Substitutions in an antibody Fv modelled against a Poribacteria UPF0033 protein

A cysteine, set in a loop between a glutamine and a proline, was the most distinctive residue of the site examined on this target, a UPF0033 domain-containing protein from a Poribacteria bacterium. The binder was an antibody Fv with a heavy chain (HC) and a light chain (LC). Nothing was measured in the laboratory: the structures were computed, and each effect was judged from the predicted interface.

Target sequence: MSDDAQDGPTTVIDARGLQCPMPLVRASQAAKELSEGEWLKVLATDRGSVPDFRAWIDGRAEYELLSQDEETGDDGRTVYIHHVKRV

Starting design: VH: QVQLVQSGGGLVQPGGSLRVSCAASGFTFTDYFMDWVRQAPGKGFEWVGRSGSKAYDYTTEYAASVRGRFTISRHTSEDLLYLELNTVKTEDTAVYFCARASFFITPDDGYILTIDIWGQGTMVTVSS VL: DIQMTQSPSSVSASVGDRVIITCRASQGIDSVLAWYQQKPGRAPRLLIYDASSLHSGVPSRFSGRGSGTEFTLTINSLQPEDFATYYCQQSFYSPSTFGGGTKVEIK

Modelled complex:
Amino acid sequence: MSDDAQDGPTTVIDARGLQCPMPLVRASQAAKELSEGEWLKVLATDRGSVPDFRAWIDGRAEYELLSQDEETGDDGRTVYIHHVKRV
Amino acid sequence: QVQLVQSGGGLVQPGGSLRVSCAASGFTFTDYFMDWVRQAPGKGFEWVGRSGSKAYDYTTEYAASVRGRFTISRHTSEDLLYLELNTVKTEDTAVYFCARASFFITPDDGYILTIDIWGQGTMVTVSS
Amino acid sequence: DIQMTQSPSSVSASVGDRVIITCRASQGIDSVLAWYQQKPGRAPRLLIYDASSLHSGVPSRFSGRGSGTEFTLTINSLQPEDFATYYCQQSFYSPSTFGGGTKVEIK
């Protein structure tokens, strides 16, 4: 089985347009419903979400921040993409 | 006692620049988000931008109306917050408030960010 | 940007009256709404956060409620120190936006 899994996440949280800390608030609520091995993909446009997710994961052994990516959205704004796994 | 004391401001011509300052006391300055909010004469408030706390690498965000023209920065060893207004326009005329934003815990195991302390305001007048 | 519409723009009231101020958001903002009091020449003061949570030191005659798009601030039994202008602020969507204000005046 490829480690480059293309399976969709268990949950996608669209938090684009939301102001910090709302992307993390939405994500943390969804994370409560994750089983071990499941993960979520969170979309945000507030660049404060990058340190926000890092701070949230720090000291929390039950979650892992798999990656934080950036891409340019259709409207030209940067979209920050946070991948969080229940471990 | 927690307070924010502002200074600077005054009259500036269109296209000019000035800096307004905000001195924090009574709390650990680097632990808080800091906002700038303005109120044009006889009008309501407009959010100008913010600086994240140290935990957020002091990242800044700006309202579209000022992005590229205004700069928020901190002098953290002196507990000072700055707003630099560049390339000012007459519509930038307003009282500028610095503000502290705090996280408040919500019943649903979340939190929100809300302004809880305001400075006294500094008038900036942009006029020919 | 999210439009925050306050009503009424002003209200005349007497000490002891119940005053209700409404704030409406152009889109749902969950409960991420604050209420502020501002007196002339003074900095605003936080009254309510998260739509209904009373900030420390604010008298219990103030209360807030609502979620989604409709929110109210209620002053039960208006006191002389409550004559001021009141503003709502949403912080769910970026940029954060304020209502136009409601001036509470002595009758």

Numbering ran sequentially along each chain and followed no antibody scheme. Binder residues and substitutions are marked HC or LC, and all other residues are the target's. Each trial was made on, and compared with, the best design so far, called the template.

In the starting model, the loop from Gly17 to Pro21 lay between the two antibody chains. The LC CDR3 ran along Gly17, Leu18 and Gln19, HC Phe33 covered Cys20, and the HC CDR3 rested on Pro21. Nearby, HC Tyr56 and HC Glu61 reached the stretch from Asp46 to Asp52.

Trial 1. HC Y56W together with LC F92D was predicted to be very harmful. In the template, HC Tyr56 in CDR2 lay against Pro51 and hydrogen-bonded to Asp52, while LC Phe92 in CDR3 covered Leu18 and Met22 and paired its backbone with that of Gln19. Tryptophan is bulkier and lacks the hydroxyl, and aspartate puts a charge where the partners are hydrophobic. Either could have been responsible, but the variant could not be placed reliably on the target, and the substitutions were not tested separately.

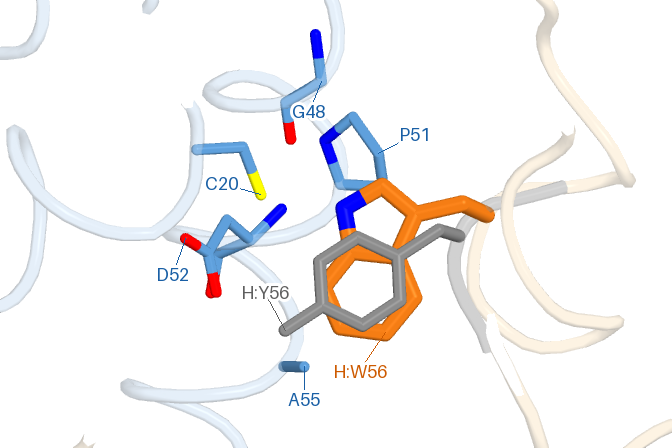
HC Y56W, laid onto the template's pose, near Cys20, Gly48, Pro51 and Asp52, with the old side chain gray, the new one orange and target residues blue. Each close-up shows one of several predicted models, with close polar atoms joined by dashes; the text counts only contacts that most of the models share.

Trial 2. The pair HC D109E and LC S91Y ranked far lower than the template. HC Asp109 in CDR3 had no consistent target contact, and LC Ser91 only grazed Gln19 and Met22. A tyrosine ring so close to the target loop may have lacked room. This remained a guess, since the variant's binding geometry was uncertain and the longer HC side chain could also have contributed.

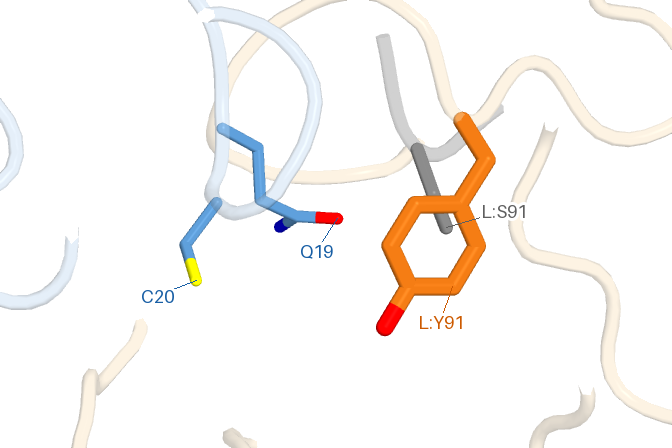
LC S91Y beside Gln19 and Cys20.

Trial 3. LC S94N, in CDR3, was predicted to be harmless but no improvement, and was not kept. Like serine, asparagine lay against Gln19 and formed a backbone hydrogen bond with Gly17. That bond needs no particular side chain, and the new amide found no hydrogen-bonding partner in this model.

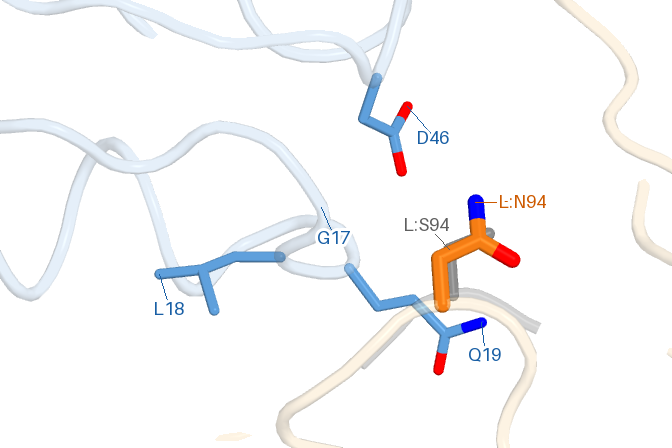
LC S94N with Gly17, Leu18, Gln19 and Asp46.

Trial 4. Combining LC S94H with LC P95A was predicted to destabilize the complex. LC Pro95 had hardly touched Gln19, but proline restricts the backbone and may have held LC Ser94 in position against Gly17. Alternatively, the histidine ring may have fitted poorly beside Gln19. No dependable model of the complex emerged to separate these explanations.

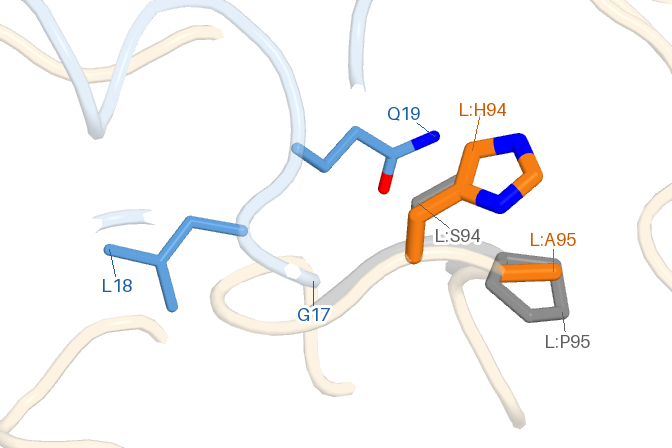
LC S94H and LC P95A next to Gly17, Leu18 and Gln19.

Trial 5. For HC Y111F, in CDR3, the predicted effect was neutral. Tyrosine had rested on Pro21, and phenylalanine kept that contact while also reaching Leu24 and Val25. The hydroxyl thus appeared dispensable, and the wider hydrophobic contact brought no evident gain. The starting design remained the template.

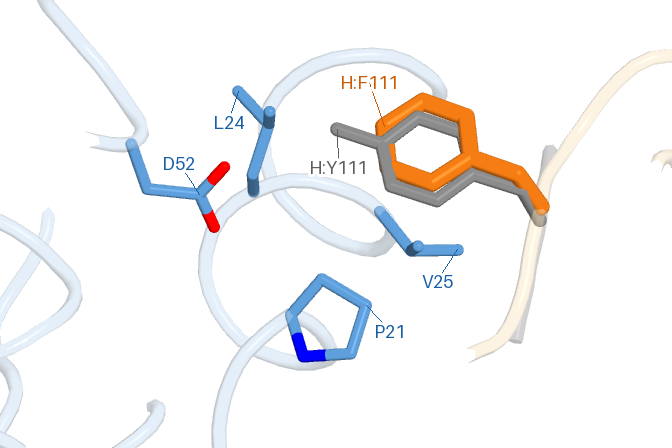
HC Y111F near Pro21, Leu24 and Val25.

Trial 6. HC R50H with LC S94N ranked about level with the template and was set aside. HC Arg50 in CDR2 had donated a hydrogen bond to the Cys20 backbone, whereas the shorter histidine made no lasting contact. LC Asn94 behaved as in trial 3, and HC Tyr56 gained a contact with Gly48. The bond to Cys20 therefore seemed inessential.

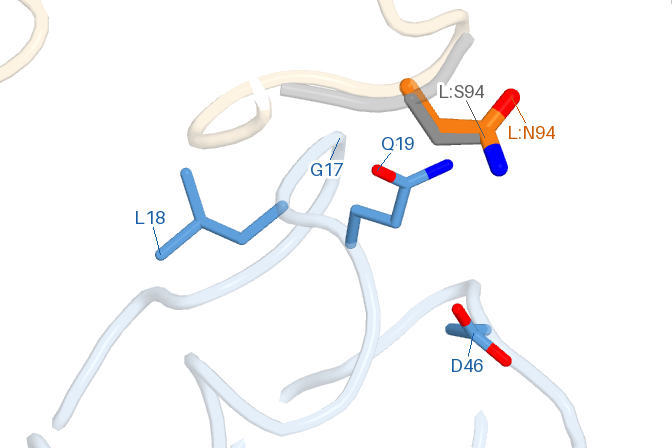
LC S94N and the nearby Gly17, Leu18, Gln19 and Asp46.

Trial 7. LC S96G left the ranking essentially unchanged and was not retained. Serine and glycine both merely brushed Gln19 from this CDR3 position, so removing the side chain apparently cost little, and the added flexibility offered no advantage.

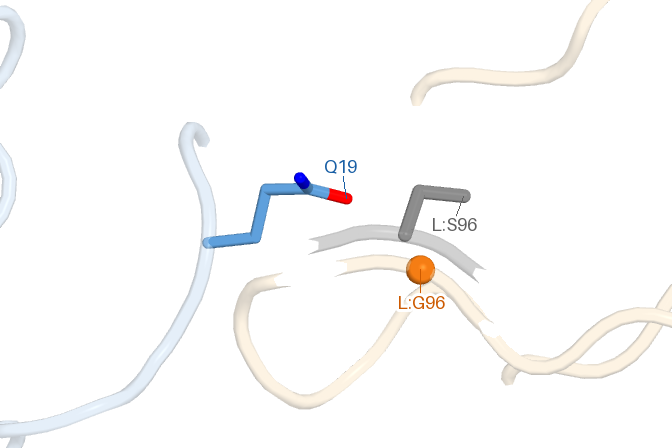
LC S96G beside Gln19.

Trial 8. HC Y111A was predicted to be helpful and became the new template. The ring's packing on Pro21 gave way to faint contacts with Pro21, Met22 and Val25. HC Tyr56 again met Gly48, although that contact had brought no net benefit in trial 6. The contacts did not readily explain the gain. Since tyrosine and phenylalanine had ranked alike, one inference was that either ring slightly crowded this edge of the site.

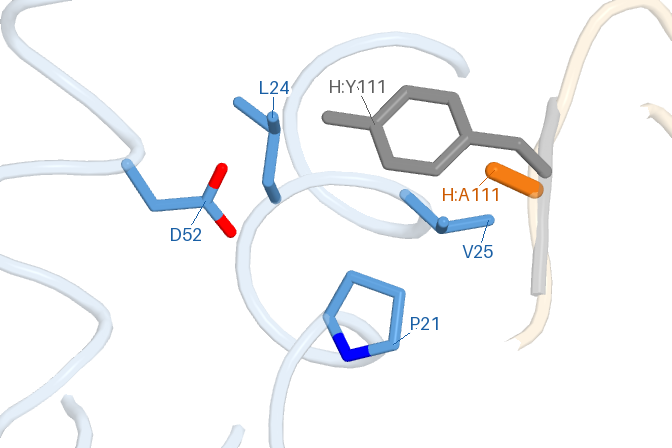
HC Y111A near Pro21, Leu24 and Val25.

Trial 9. HC G52Y and HC F103M together were predicted to stabilize the complex greatly, and both were carried forward. In CDR2, HC Gly52 had made no regular target contact, whereas tyrosine reached Asp46 and hydrogen-bonded to it. In CDR3, HC Met103 lay on Pro21 as phenylalanine had done. HC Thr59 now packed against Arg47 and hydrogen-bonded to it. The framework residue HC Glu61 gave up its bond to the Arg47 backbone but still formed a salt bridge with that residue, and it no longer sat close to the like charge of Asp46. Better pairing around Asp46 and Arg47 was a plausible cause, but neither substitution could be credited alone.

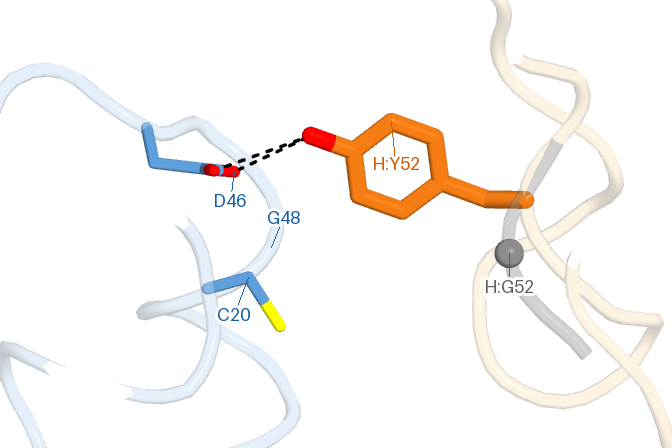
HC G52Y with Cys20, Asp46 and Gly48.

Trial 10. HC G110D, in CDR3, was predicted to be neither helpful nor harmful, and the template stood. Glycine had only skimmed Val25, while aspartate packed against it and hydrogen-bonded to Gln29. HC Tyr52 also touched Cys20, but HC Thr59 lost its hydrogen bond to Arg47. These changes may have cancelled out, or a polar contact at the rim may have been worth little in competition with water.

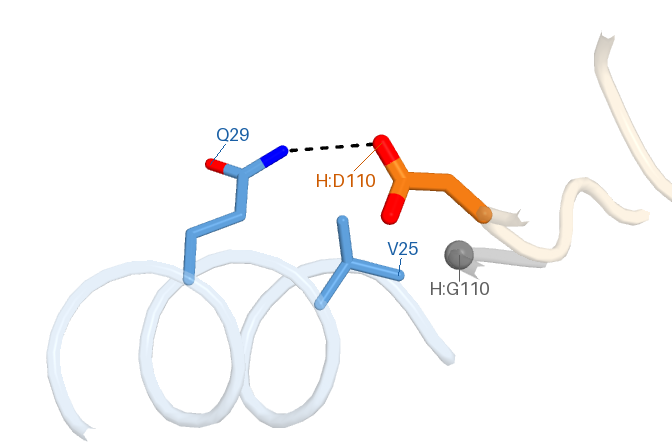
HC G110D beside Val25 and Gln29.

Trial 11. LC S94N, applied to the current template, ranked higher and was adopted. Serine had by now retained only the backbone bond to Gly17. Asparagine preserved it, packed against Gln19 and hydrogen-bonded to both Gln19 and Asp46, while HC Arg50 also bonded to Gln19. An amide can both donate and accept hydrogen bonds, which suits these partners. The contrast with trials 3 and 6 suggested that the intervening HC substitutions had brought them within reach.

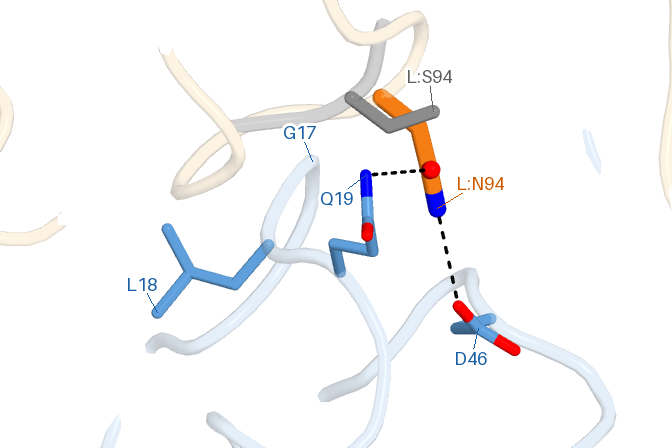
LC S94N among Gly17, Leu18, Gln19 and Asp46.

Trial 12. HC R50K had no appreciable predicted effect, so arginine stayed. Lysine, also a long, positively charged donor, maintained the hydrogen bond to Gln19. LC Asn94 lost its bonds to Gln19 and Asp46, and HC Tyr52 lost a contact with Gly48, while LC Tyr93 gained a backbone hydrogen bond to Gln19. The polar network apparently had more than one workable arrangement, which cautioned against attributing the gain in trial 11 to any single bond.

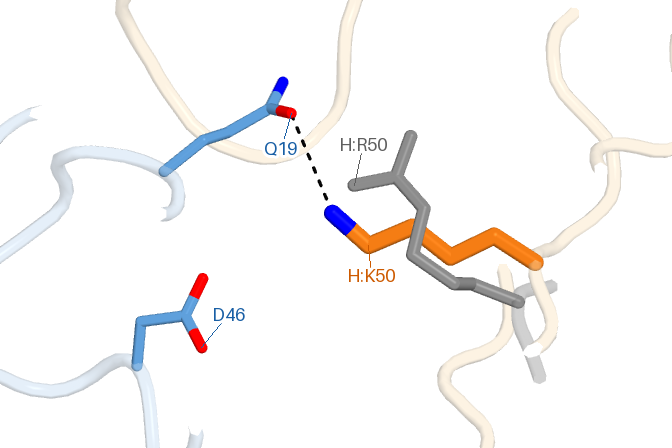
HC R50K near Gln19 and Asp46.

Trial 13. The predicted effect of HC Y52K was strongly negative. Tyrosine had hydrogen-bonded to Asp46 and lain against Gly48. Lysine formed a salt bridge with Asp46, but the Gly48 contact disappeared, as did the hold of HC Thr59 and HC Glu61 on Arg47 and the bond from LC Asn94 to Gln19. HC Glu61 again came close to Asp46. The rigid ring may have kept these neighbours in register in a way that a flexible, charged side chain could not.

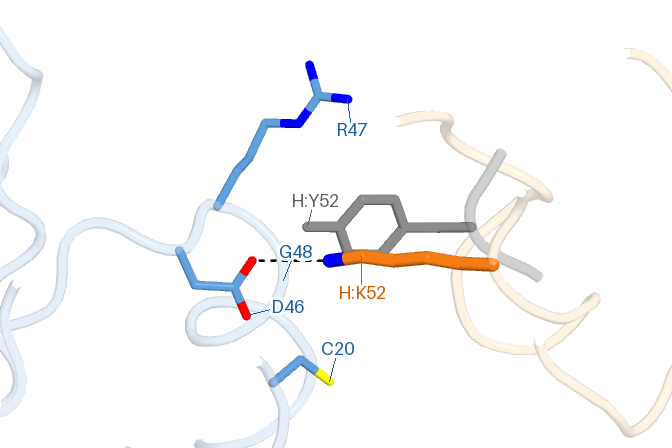
HC Y52K with Cys20, Asp46, Arg47 and Gly48.

Trial 14. With HC L113Y, in CDR3, the design ranked much lower. Leucine had sat lightly against Gln19, Cys20 and Pro21. Tyrosine pressed onto Cys20 and Pro21, while HC Met103 lost its packing on Pro21 and HC Arg50 its bond to Gln19. The larger ring probably displaced better contacts at the centre of the site.

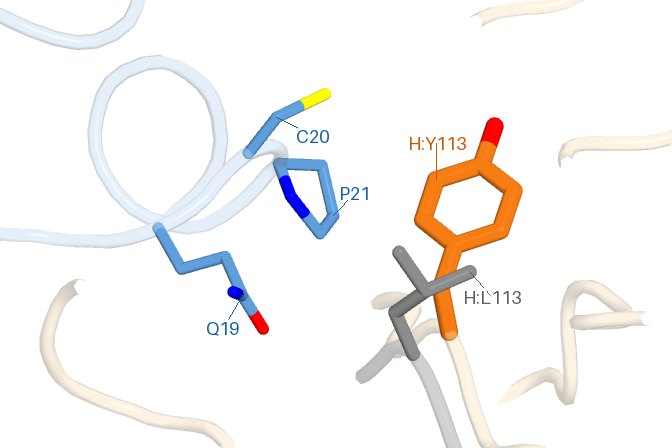
HC L113Y beside Gln19, Cys20 and Pro21.

Trial 15. LC Y93I was predicted to be harmful and was discarded. Tyrosine in this CDR3 position had packed on Leu18, whereas isoleucine made only glancing contact with Gly17, Leu18 and Gln19. Hydrophobicity alone seemed insufficient, presumably because the shorter, branched side chain lacked the ring's reach and flat face.

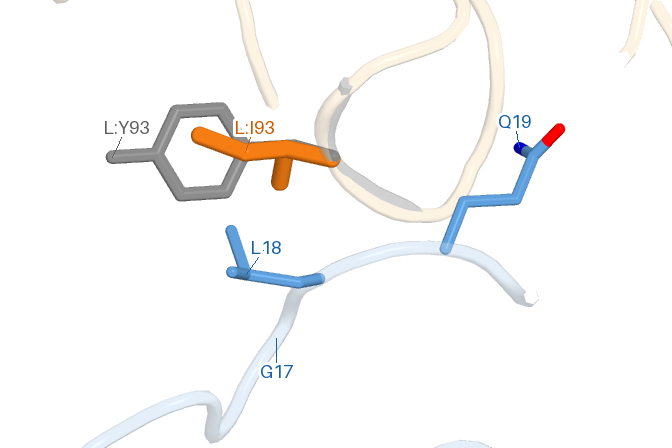
LC Y93I next to Gly17, Leu18 and Gln19.

The best design overall was the template from trial 11, carrying HC G52Y, HC F103M, HC Y111A and LC S94N. It ranked far higher than the starting design, and its interface was predicted with confidence.

Final design: VH: QVQLVQSGGGLVQPGGSLRVSCAASGFTFTDYFMDWVRQAPGKGFEWVGRSYSKAYDYTTEYAASVRGRFTISRHTSEDLLYLELNTVKTEDTAVYFCARASMFITPDDGAILTIDIWGQGTMVTVSS VL: DIQMTQSPSSVSASVGDRVIITCRASQGIDSVLAWYQQKPGRAPRLLIYDASSLHSGVPSRFSGRGSGTEFTLTINSLQPEDFATYYCQQSFYNPSTFGGGTKVEIK

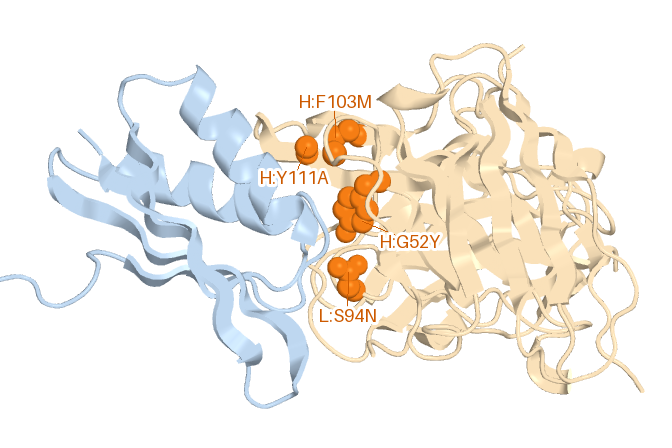
The whole final complex, with the target pale blue, the binder pale orange and the side chains that differ from the start as orange spheres.

The predictions favored a binder that enclosed the Gly17 to Pro21 loop without crowding it. On one side, aromatic LC Phe92 and LC Tyr93 covered Leu18, the former also reaching Met22, and the LC backbone paired with Gly17 and Gln19. On the other, HC Phe33 covered Cys20 and hydrophobic HC Met103 lay on Pro21. Gln19 was suited by a long donor at HC position 50 and, once the HC substitutions were present, an amide at LC position 94. The neighbouring patch was served by HC Tyr52 at Asp46 and Gly48, HC Tyr56 at Pro51 and Asp52, and HC Thr59 and acidic HC Glu61 at Arg47.

The models preferred alanine to a ring at HC position 111 and argued against tyrosine at HC 113, lysine at HC 52 and isoleucine at LC 93. The paired substitutions of trials 1, 2 and 4 were also disfavored, though only as pairs. Added contacts with Val25 or Gln29 brought no predicted gain, and a new salt bridge or closer packing was a poor trade when it came at the expense of the surrounding contacts.